User: Which surface of the bacterial RNA chaperone Hfq does this antibody Fv cover?

Target: MLKKAIETPEKNSLSDIETDFVNHAIEKSKELTIFLVNGIKLEGTIIAMGSNSFLLKRDDNIQLVYKHSISTILPLDSTNFID

Starting design: VH: EVQLVQSGAEVKKPGASVKVSCKASGYTIRRYFTYWVRQAPGQGLEWIGEIFPSFGEYNFNEKFKSRATLTVDTSTSTAYLELSSLRSEDTAVYYCARSYVKGYWGQGTLVTVSS VL: DIQMTQSPSSLSASVGDRVTITCKASQNIKYNLAWFQQKPGKAPKGLIYSADFLASGVPSRFSGSGSGTDFTLTISSLQPEDFATYYCQQYRSDPPTFGQGTKVEIK

A model of the two together, with the target as the first chain:
């Protein structure tokens, strides 16, 4: 029988949501579309995160993406991040 | 700085339950997956399951799904694995980990199941 | 479940040797492959993830390659502290699964 995890009472402060989203995406190797503020979109998997940037991998290519250039991050599959 | 410290060794009889604790320090436990892996004596590694408290997400290896419970107490920064209906083949070292690859593993907890 | 098969199961080598360990997945896992080192009585230690990305603090003599189903861990010049058991692990599909291990012993 599957048993449910205990949910924490501090879930989902707005300042925490970005960190939770990205950490989850890294650990699950989520395929993502990343929309930049200039209208360009990037596709790939985030494999590492720094303070102001992350590494995005697609096939054999890795590129550095600065967080301030991003408008939206869209996973290819649905995920419920907010209650 | 990241550290995972597990509870001590346990000896159990078949049919009993065991609850292994994993205290995390140096990071906010709800923001990361906590993984559970075991290793029977002289054998390889076996994934048991994972929990991501911020999303209320948990996943189990089907093999353990009916007997395993994963929880996290964020106020004490402690993750727990409970395994019920123990059998002799559950004798193993049980590990918690934060990230598979980055070397954030607990020291392991030996659970011995014998009559 | 995706089966991971390592070769060889064990090997003997001398300090300074180039060591190559292979890992084959039963289906395409792209680059979602990690390598671990484990010494007796110790927890596993992560070496490589994303097939070829060296984990922080891991010596540069370790390298990984491959994609799809065939992967390789290479130790360019074996050191005394590298005698251990090595595991690959896929994390493309649940459940994550490990290879059976490769024991690297002193010759």
């Amino acid at each position: 029988m599957l048993k449910k995890a205990i949910e924490t009472p501090e879930k989902n402060s707005l300042s925490d949501i970005e960190t939770d989203f990205v950490n989850h995406a890294i650990e699950k190797s989520k395929e993502l579309t990343i929309f930049l503020v200039n209208g360009i979109k990037l596709e790939g998997t985030i494999i590492a995160m720094g303070s102001n940037s992350f590494l995005l991998k697609r096939d054999d290519n890795i590129q550095l993406v600065y967080k301030h250039s991003i408008s939206t991050i869209l996973p290819l599959d649905s995920t419920n991040f907010i209650d | 700085e990241v550290q995972l410290v597990q509870s001590g060794a346990e000896v159990k009889k078949p049919g009993a339950s065991v609850k292994v604790s994993c205290k995390a320090s140096g990071y906010t436990i709800r923001r990361y997956f906590t993984y559970w892996v075991r290793q029977a004596p002289g054998q390889g590694l076996e994934w048991i399951g994972e929990i991501f408290p911020s999303f209320g997400e948990y996943n189990f290896n089907e093999k353990f799904k009916s007997r395993a419970t994963l929880t996290v107490d964020t106020s004490t920064s402690t993750a727990y694995l409970e395994l019920s209906s123990l059998r002799s083949e559950d004798t193993a070292v049980y590990y918690c980990a934060r990230s598979y690859v980055k070397g954030y593993w607990g020291q392991g907890t030996l659970v011995t199941v014998s009559s | 479940d995706i089966q991971m098969t390592q070769s060889p199961s064990s090997l003997s080598a001398s300090v300074g040797d180039r060591v190559t360990i292979t890992c084959k997945a039963s289906q395409n896992i792209k680059y979602n492959l990690a390598w671990f080192q484990q010494k007796p009585g110790k927890a596993p230690k992560g070496l490589i993830y994303s097939a070829d990305f060296l984990a922080s603090g891991v010596p540069s003599r370790f390298s990984g390659s491959g994609s799809g189903t065939d992967f390789t861990l290479t130790i360019s010049s074996l050191q005394p502290e590298d005698f251990a058991t090595y595991y690959c692990q896929q994390y493309r599909s649940d459940p994550p699964t490990f290879g059976q291990g490769t024991k690297v012993e002193i010759k």

Reply: The heavy chain lies along a largely acidic helical stretch, from D16 to K28. The light chain covers the adjoining loop at S29 and E31, and strand residues including I47, L55 and K57. All structures and binding effects here are model predictions, and experiments might disagree.

Binder residues carry H: or L: for the heavy or light chain, numbered sequentially along each. Unprefixed residues, such as the histidine H24, are the target's. Each round is compared with the parent, the best design so far.

User: Are Y to T at position H:58 and Y to N at H:100 likely to harm binding?

Reply: No, they are likely neutral, and the parent stays. In CDR-H2, H:Y58 rests against K3, a contact threonine gives up, apparently at little cost. In CDR-H3, either residue at H:100 only grazes E27.

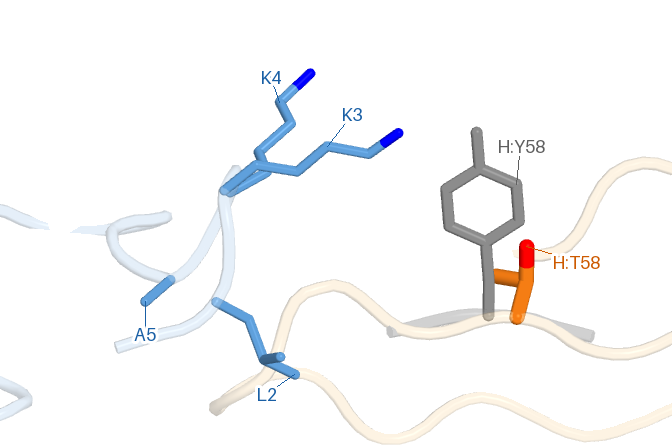
Y to T at H:58 near target L2, K3, K4 and A5, with the old side chain gray, the new one orange and target residues blue. These views use one predicted model apiece and draw its polar contacts as dashes; only those that persist from model to model count as bonds in the text.

User: Explain what F to E at position H:33 and G to R at H:56 do to binding.

Reply: They are predicted to impair it. H:F33, in CDR-H1, lies against H24, E27 and K28. Glutamate forms a salt bridge with K28, but leaves H24 and brings negative charge close to E27, probably a poor trade. Neither residue at H:56 makes lasting contact.

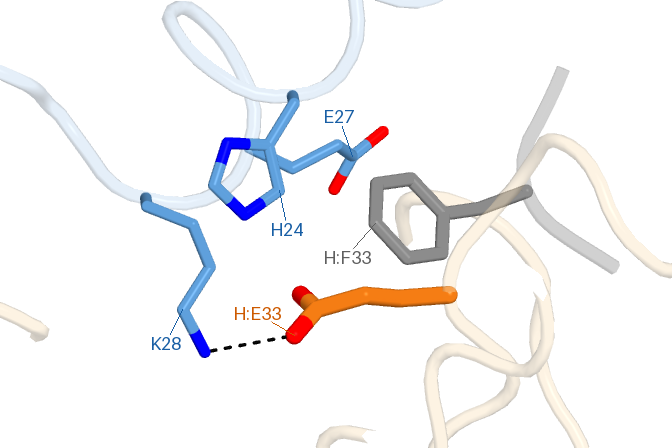
F to E at H:33, with H24, E27 and K28.

User: Will Hfq be bound less tightly after F to Y at position H:55 and D to Y at L:94?

Reply: No, more tightly in the prediction, and this becomes the parent. H:Y55 leaves F81 but still packs against D20 and H24, and its hydroxyl allows a hydrogen bond to the F21 backbone. In CDR-L3, L:Y94 trades a salt bridge with K28 for a hydrogen bond and settles against F81. Either change could supply the gain.

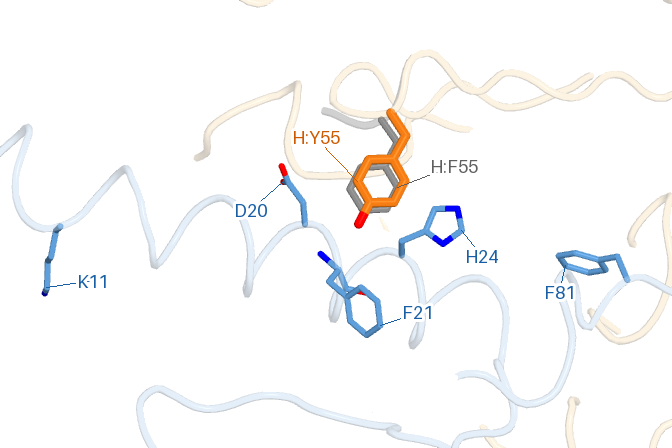
F to Y at H:55, with K11, D20, F21, H24 and F81.

User: Are Y to L at position H:55 and Y to R at L:31 likely to be harmful?

Reply: Yes, likely harmful. Leucine touches D20, H24 and F81 but cannot hydrogen bond to F21. In CDR-L1, L:Y31 bonds to T45 and leans on K57; arginine instead pairs with D60 while putting positive charge beside K57. The binder shifts, and H:S54 loses D20.

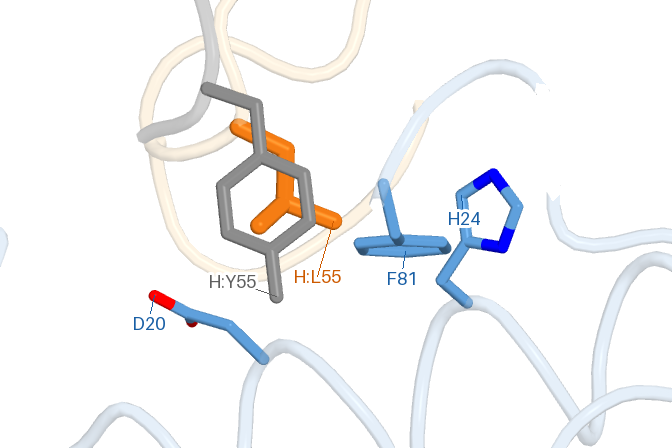
Y to L at H:55, with D20, H24 and F81, the old binder overlaid on the new pose.

User: What does changing R to Y at both positions H:30 and H:31 do?

Reply: It impairs predicted binding. Both arginines form salt bridges with D16. H:Y30 lies against P9 instead, while H:Y31 hydrogen bonds to D16 and packs against D16 and D20. Neutral rings seem a poor substitute for positive charge at this acidic patch.

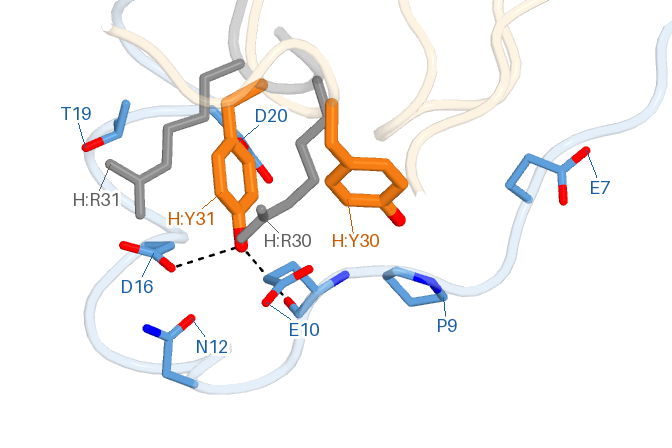
R to Y at H:30 and H:31, with E7, P9, E10, N12, D16, T19 and D20, the old binder overlaid on the new pose.

User: Is Hfq held less tightly after F to H at position H:33 and F to L at H:52?

Reply: Yes, the model expects a looser hold. H:H33 keeps K28 but loses H24 and E27. H:F52 covers D20 and H24, whereas leucine only brushes H24. Contacts with D16 and N23 also go as the binder moves, suggesting that the phenyl rings help seat it on the helix.

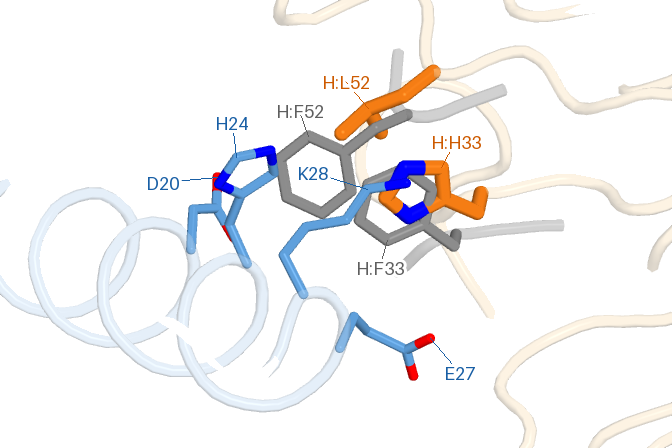
F to H at H:33 and F to L at H:52, with D20, H24, E27 and K28.

User: Are S to A at position H:54 and Y to S at H:55 likely to hurt?

Reply: Yes, likely very harmful. Alanine lacks the hydroxyl with which H:S54 bonds to D20, and the short H:S55 gives up tyrosine's contacts with D20, F21 and H24. H:F52 also slips off D20, so much of CDR-H2's grip appears to go at once.

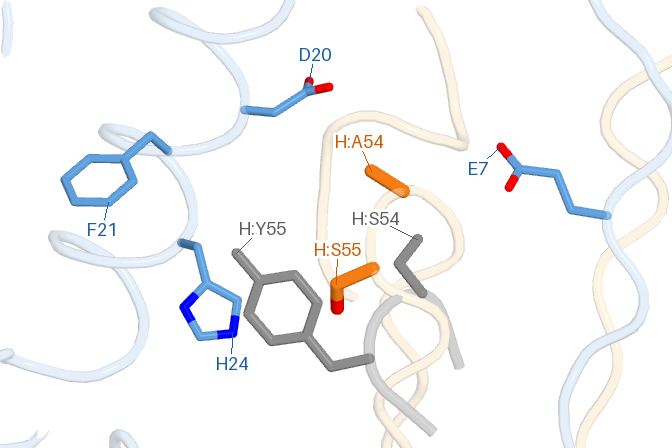
S to A at H:54 and Y to S at H:55, with E7, D20, F21 and H24.

User: Explain the effect of F to H at position H:33 with P to G at L:96.

Reply: Predicted binding is greatly impaired. Here histidine keeps phenylalanine's contacts with H24, E27 and K28, and neither residue at L:96 steadily touches Hfq, so these contacts do not explain the drop. Glycine might loosen CDR-L3, but that is conjecture.

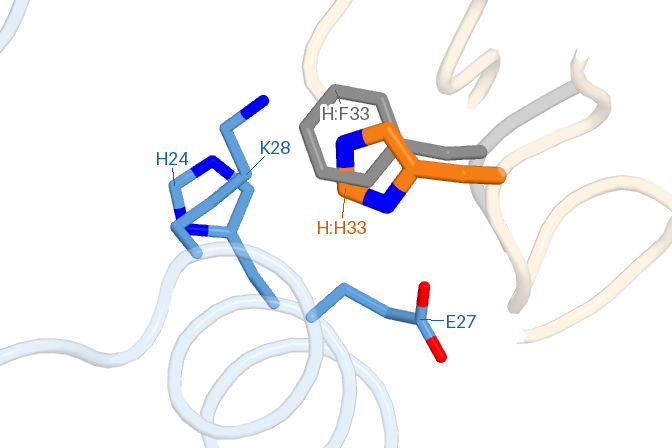
F to H at H:33, with H24, E27 and K28.

User: Will binding be less tight after N to D at position L:32 and D to R at L:52?

Reply: Yes, far less tight, as modelled. Either residue at L:32 only skims S29. In CDR-L2, L:D52 forms a salt bridge with K57, which arginine exchanges for a hydrogen bond to the D60 backbone. Nearby contacts with T45, I47 and K57 are lost, plausibly because the charge reversal unsettles this region.

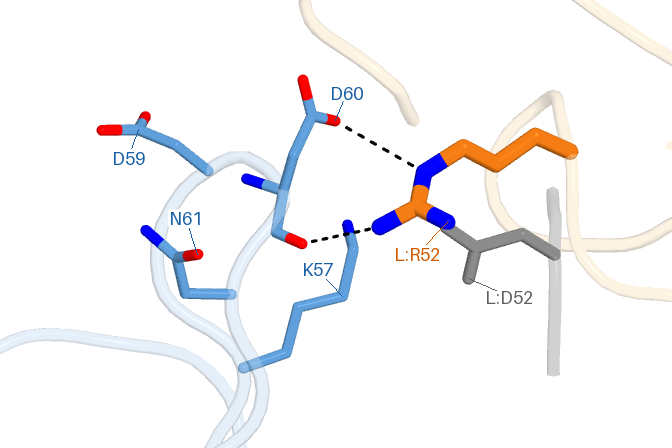
D to R at L:52, with K57, D59, D60 and N61.

User: Are Y to N at position H:55 and R to E at L:92 likely to be harmful?

Reply: Yes, likely harmful. Asparagine touches F81 but abandons D20, F21 and H24. L:R92 pairs with E31, whereas glutamate shares that residue's charge and finds no stable partner. Either loss could be responsible.

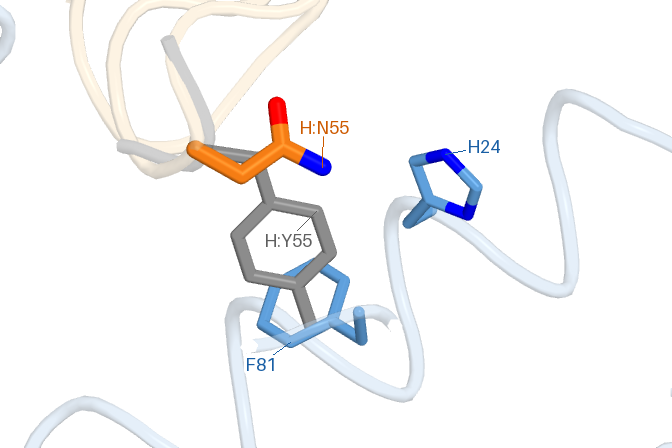
Y to N at H:55, with H24 and F81, the old binder overlaid on the new pose.

User: What do S to G at position H:99 and Y to I at H:100 do to binding?

Reply: They are predicted to enhance it, giving a new parent. Glycine surrenders serine's hydrogen bond to E27, but H:I100 bonds to E27 through its backbone, where tyrosine has no steady contact. CDR-H3 may fit the helix better this way. The shifted light chain also gains contacts with A48, F81 and I82.

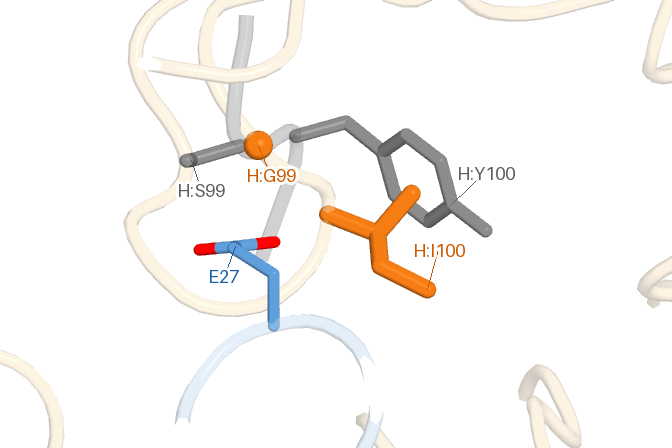
S to G at H:99 and Y to I at H:100, with E27.

User: Will Hfq be bound less tightly after G to D at position H:56 and Y to H at L:94?

Reply: No, about equally tightly in the prediction, so the parent stays. H:56 remains out of contact. Histidine drops the contacts L:Y94 makes with K28 and F81, which suggests they are dispensable in this parent, though a new bond from L:Y31 to the K57 backbone may compensate.

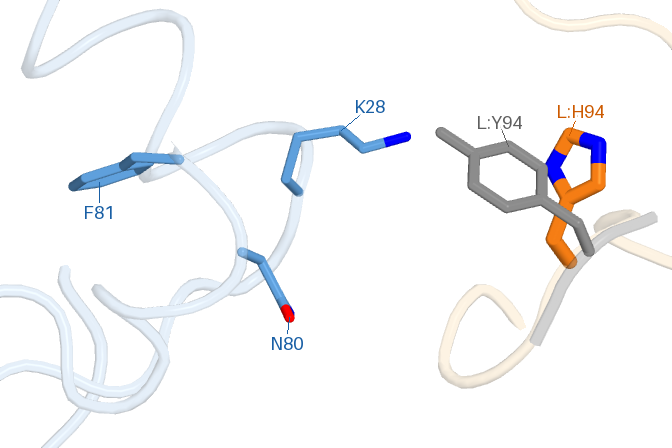
Y to H at L:94, with K28, N80 and F81.

User: Are Y to W at position H:32 and F to E at H:33 likely to do harm?

Reply: Yes, likely severe harm. H:Y32 sits against N23, but the bulkier tryptophan makes only glancing contact with N23 and E27. H:E33 again pairs with K28 while leaving H24 and crowding E27 with like charge. CDR-H2 loses contacts with D20 too, so the disturbance seems to spread along the helix.

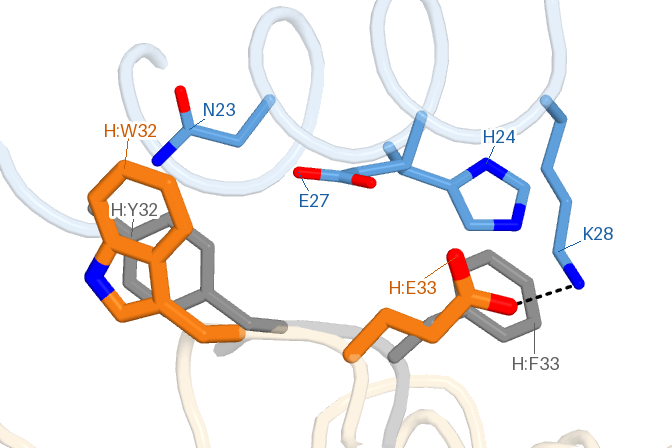
Y to W at H:32 and F to E at H:33, with N23, H24, E27 and K28.

User: Explain what V to T at position H:101 and N to D at L:32 do.

Reply: They enhance predicted binding, and both enter the parent. H:V101 packs against E27, while threonine bonds to it through the backbone. L:D32 turns a faint contact with S29 into a hydrogen bond, and H:I100 now nestles against N23 and I26. The same aspartate appears in round nine, which points to L:R52 as the trouble there, although the parents differ.

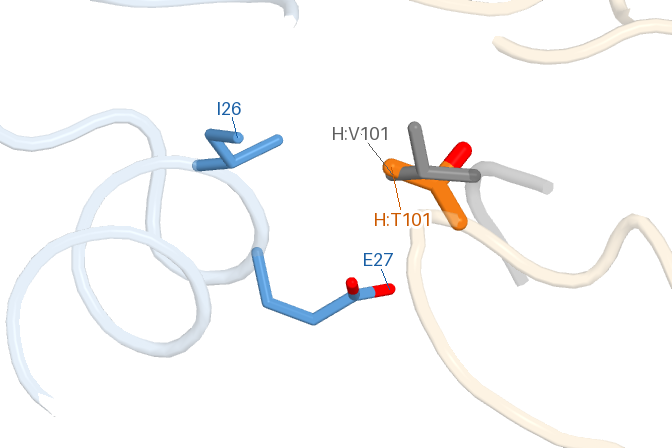
V to T at H:101, with I26 and E27.

User: Is Hfq bound less tightly after Y to S at position L:31 and Y to M at L:49?

Reply: Yes, less tightly by prediction. In this parent, L:Y31 packs against K57 and D59 and hydrogen bonds to D59 and D60; serine scarcely reaches K57. The framework residue L:Y49 lies on I47 and bonds to its backbone, while methionine hardly meets it. Both sites seem to suit a ring with a hydroxyl.

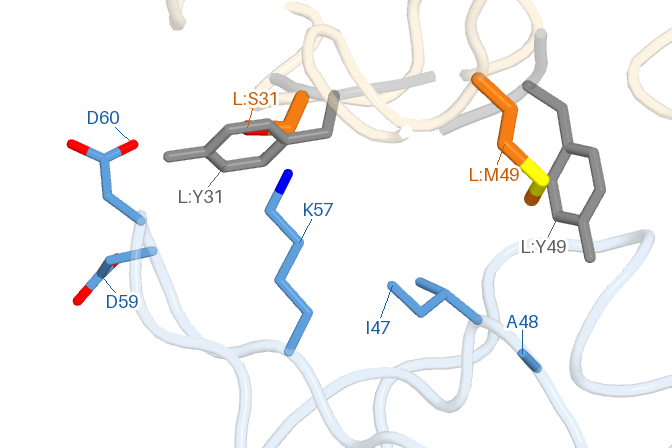
Y to S at L:31 and Y to M at L:49, with I47, A48, K57, D59 and D60.

User: Are Y to K at position H:35 and I to V at H:100 likely to be harmful?

Reply: No, likely neutral, and the parent is kept. Lysine replaces tyrosine's hydrogen bond to E27 with a salt bridge. Valine leaves N23 and I26 but makes a backbone bond to E27, and K28 switches partners from H:E50 to H:E57. The exchanges appear to balance.

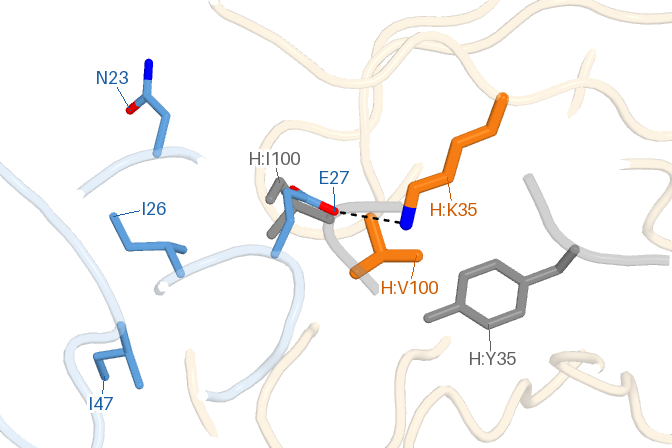
Y to K at H:35 and I to V at H:100, with N23, I26, E27 and I47.

User: What do Y to F at position H:55 and I to T at H:100 do?

Reply: They impair predicted binding. Phenylalanine keeps D20 and H24 and touches F81, but loses the bond to F21. H:T100 trades packing against N23 and I26 for a backbone bond to E27. Valine makes that same trade in a neutral round, hinting that the missing hydroxyl at H:55 matters, though neither change is tested alone.

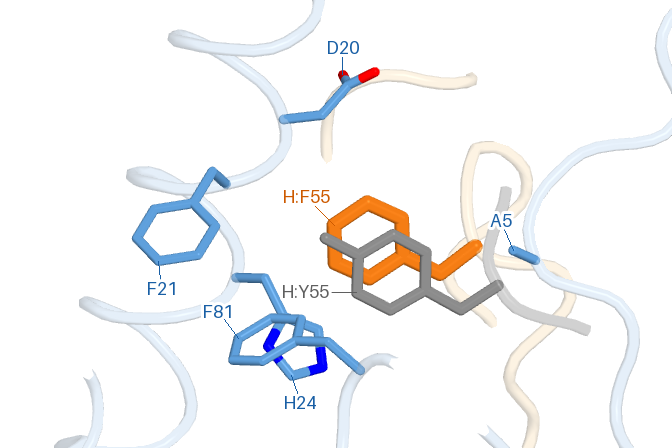
Y to F at H:55, with A5, D20, F21, H24 and F81.

User: Which design comes out best?

Reply: The one from round fourteen, carrying H:Y55, H:G99, H:I100, H:T101, L:D32 and L:Y94. It is predicted to bind far better than the start, with a confidently modelled interface.

Final design: VH: EVQLVQSGAEVKKPGASVKVSCKASGYTIRRYFTYWVRQAPGQGLEWIGEIFPSYGEYNFNEKFKSRATLTVDTSTSTAYLELSSLRSEDTAVYYCARGITKGYWGQGTLVTVSS VL: DIQMTQSPSSLSASVGDRVTITCKASQNIKYDLAWFQQKPGKAPKGLIYSADFLASGVPSRFSGSGSGTDFTLTISSLQPEDFATYYCQQYRSYPPTFGQGTKVEIK

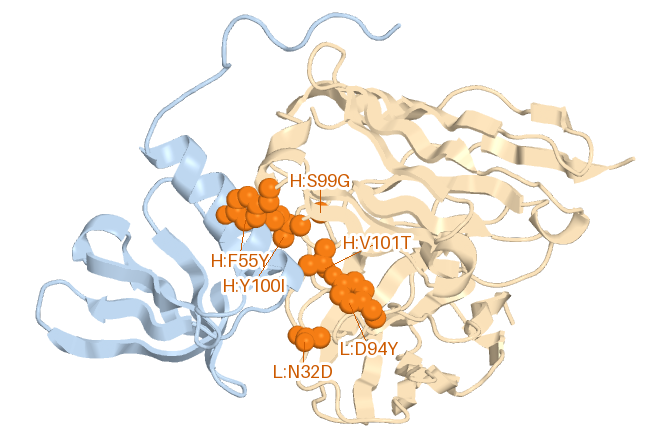
The final complex, with Hfq pale blue, the binder pale orange and side chains that differ from the start as orange spheres.

User: What does this target want from a binder?

Reply: Along the helix, the predictions favor arginine in CDR-H1 facing D16 and D20, phenylalanines at H:33 and H:52 over H24, and serine at H:54 bonding to D20. They favor tyrosine at H:55 reaching the F21 backbone, since every round that replaces it fares worse. Near E27, they favor a hydrogen bond donor at H:35 and glycine, isoleucine and threonine at H:99 to H:101.

On the light chain, they favor tyrosines at L:31 and L:49 against the K57 to D60 stretch and I47, with aspartates at L:32 for S29 and L:52 for K57. H:58 and L:94 look more tolerant.

They disfavor shrinking the aromatics at H:33, H:52, H:55 and L:31, or putting like charge beside E27 or K57, even when it brings a new salt bridge. Because the changes come in pairs, each single-position preference remains an inference.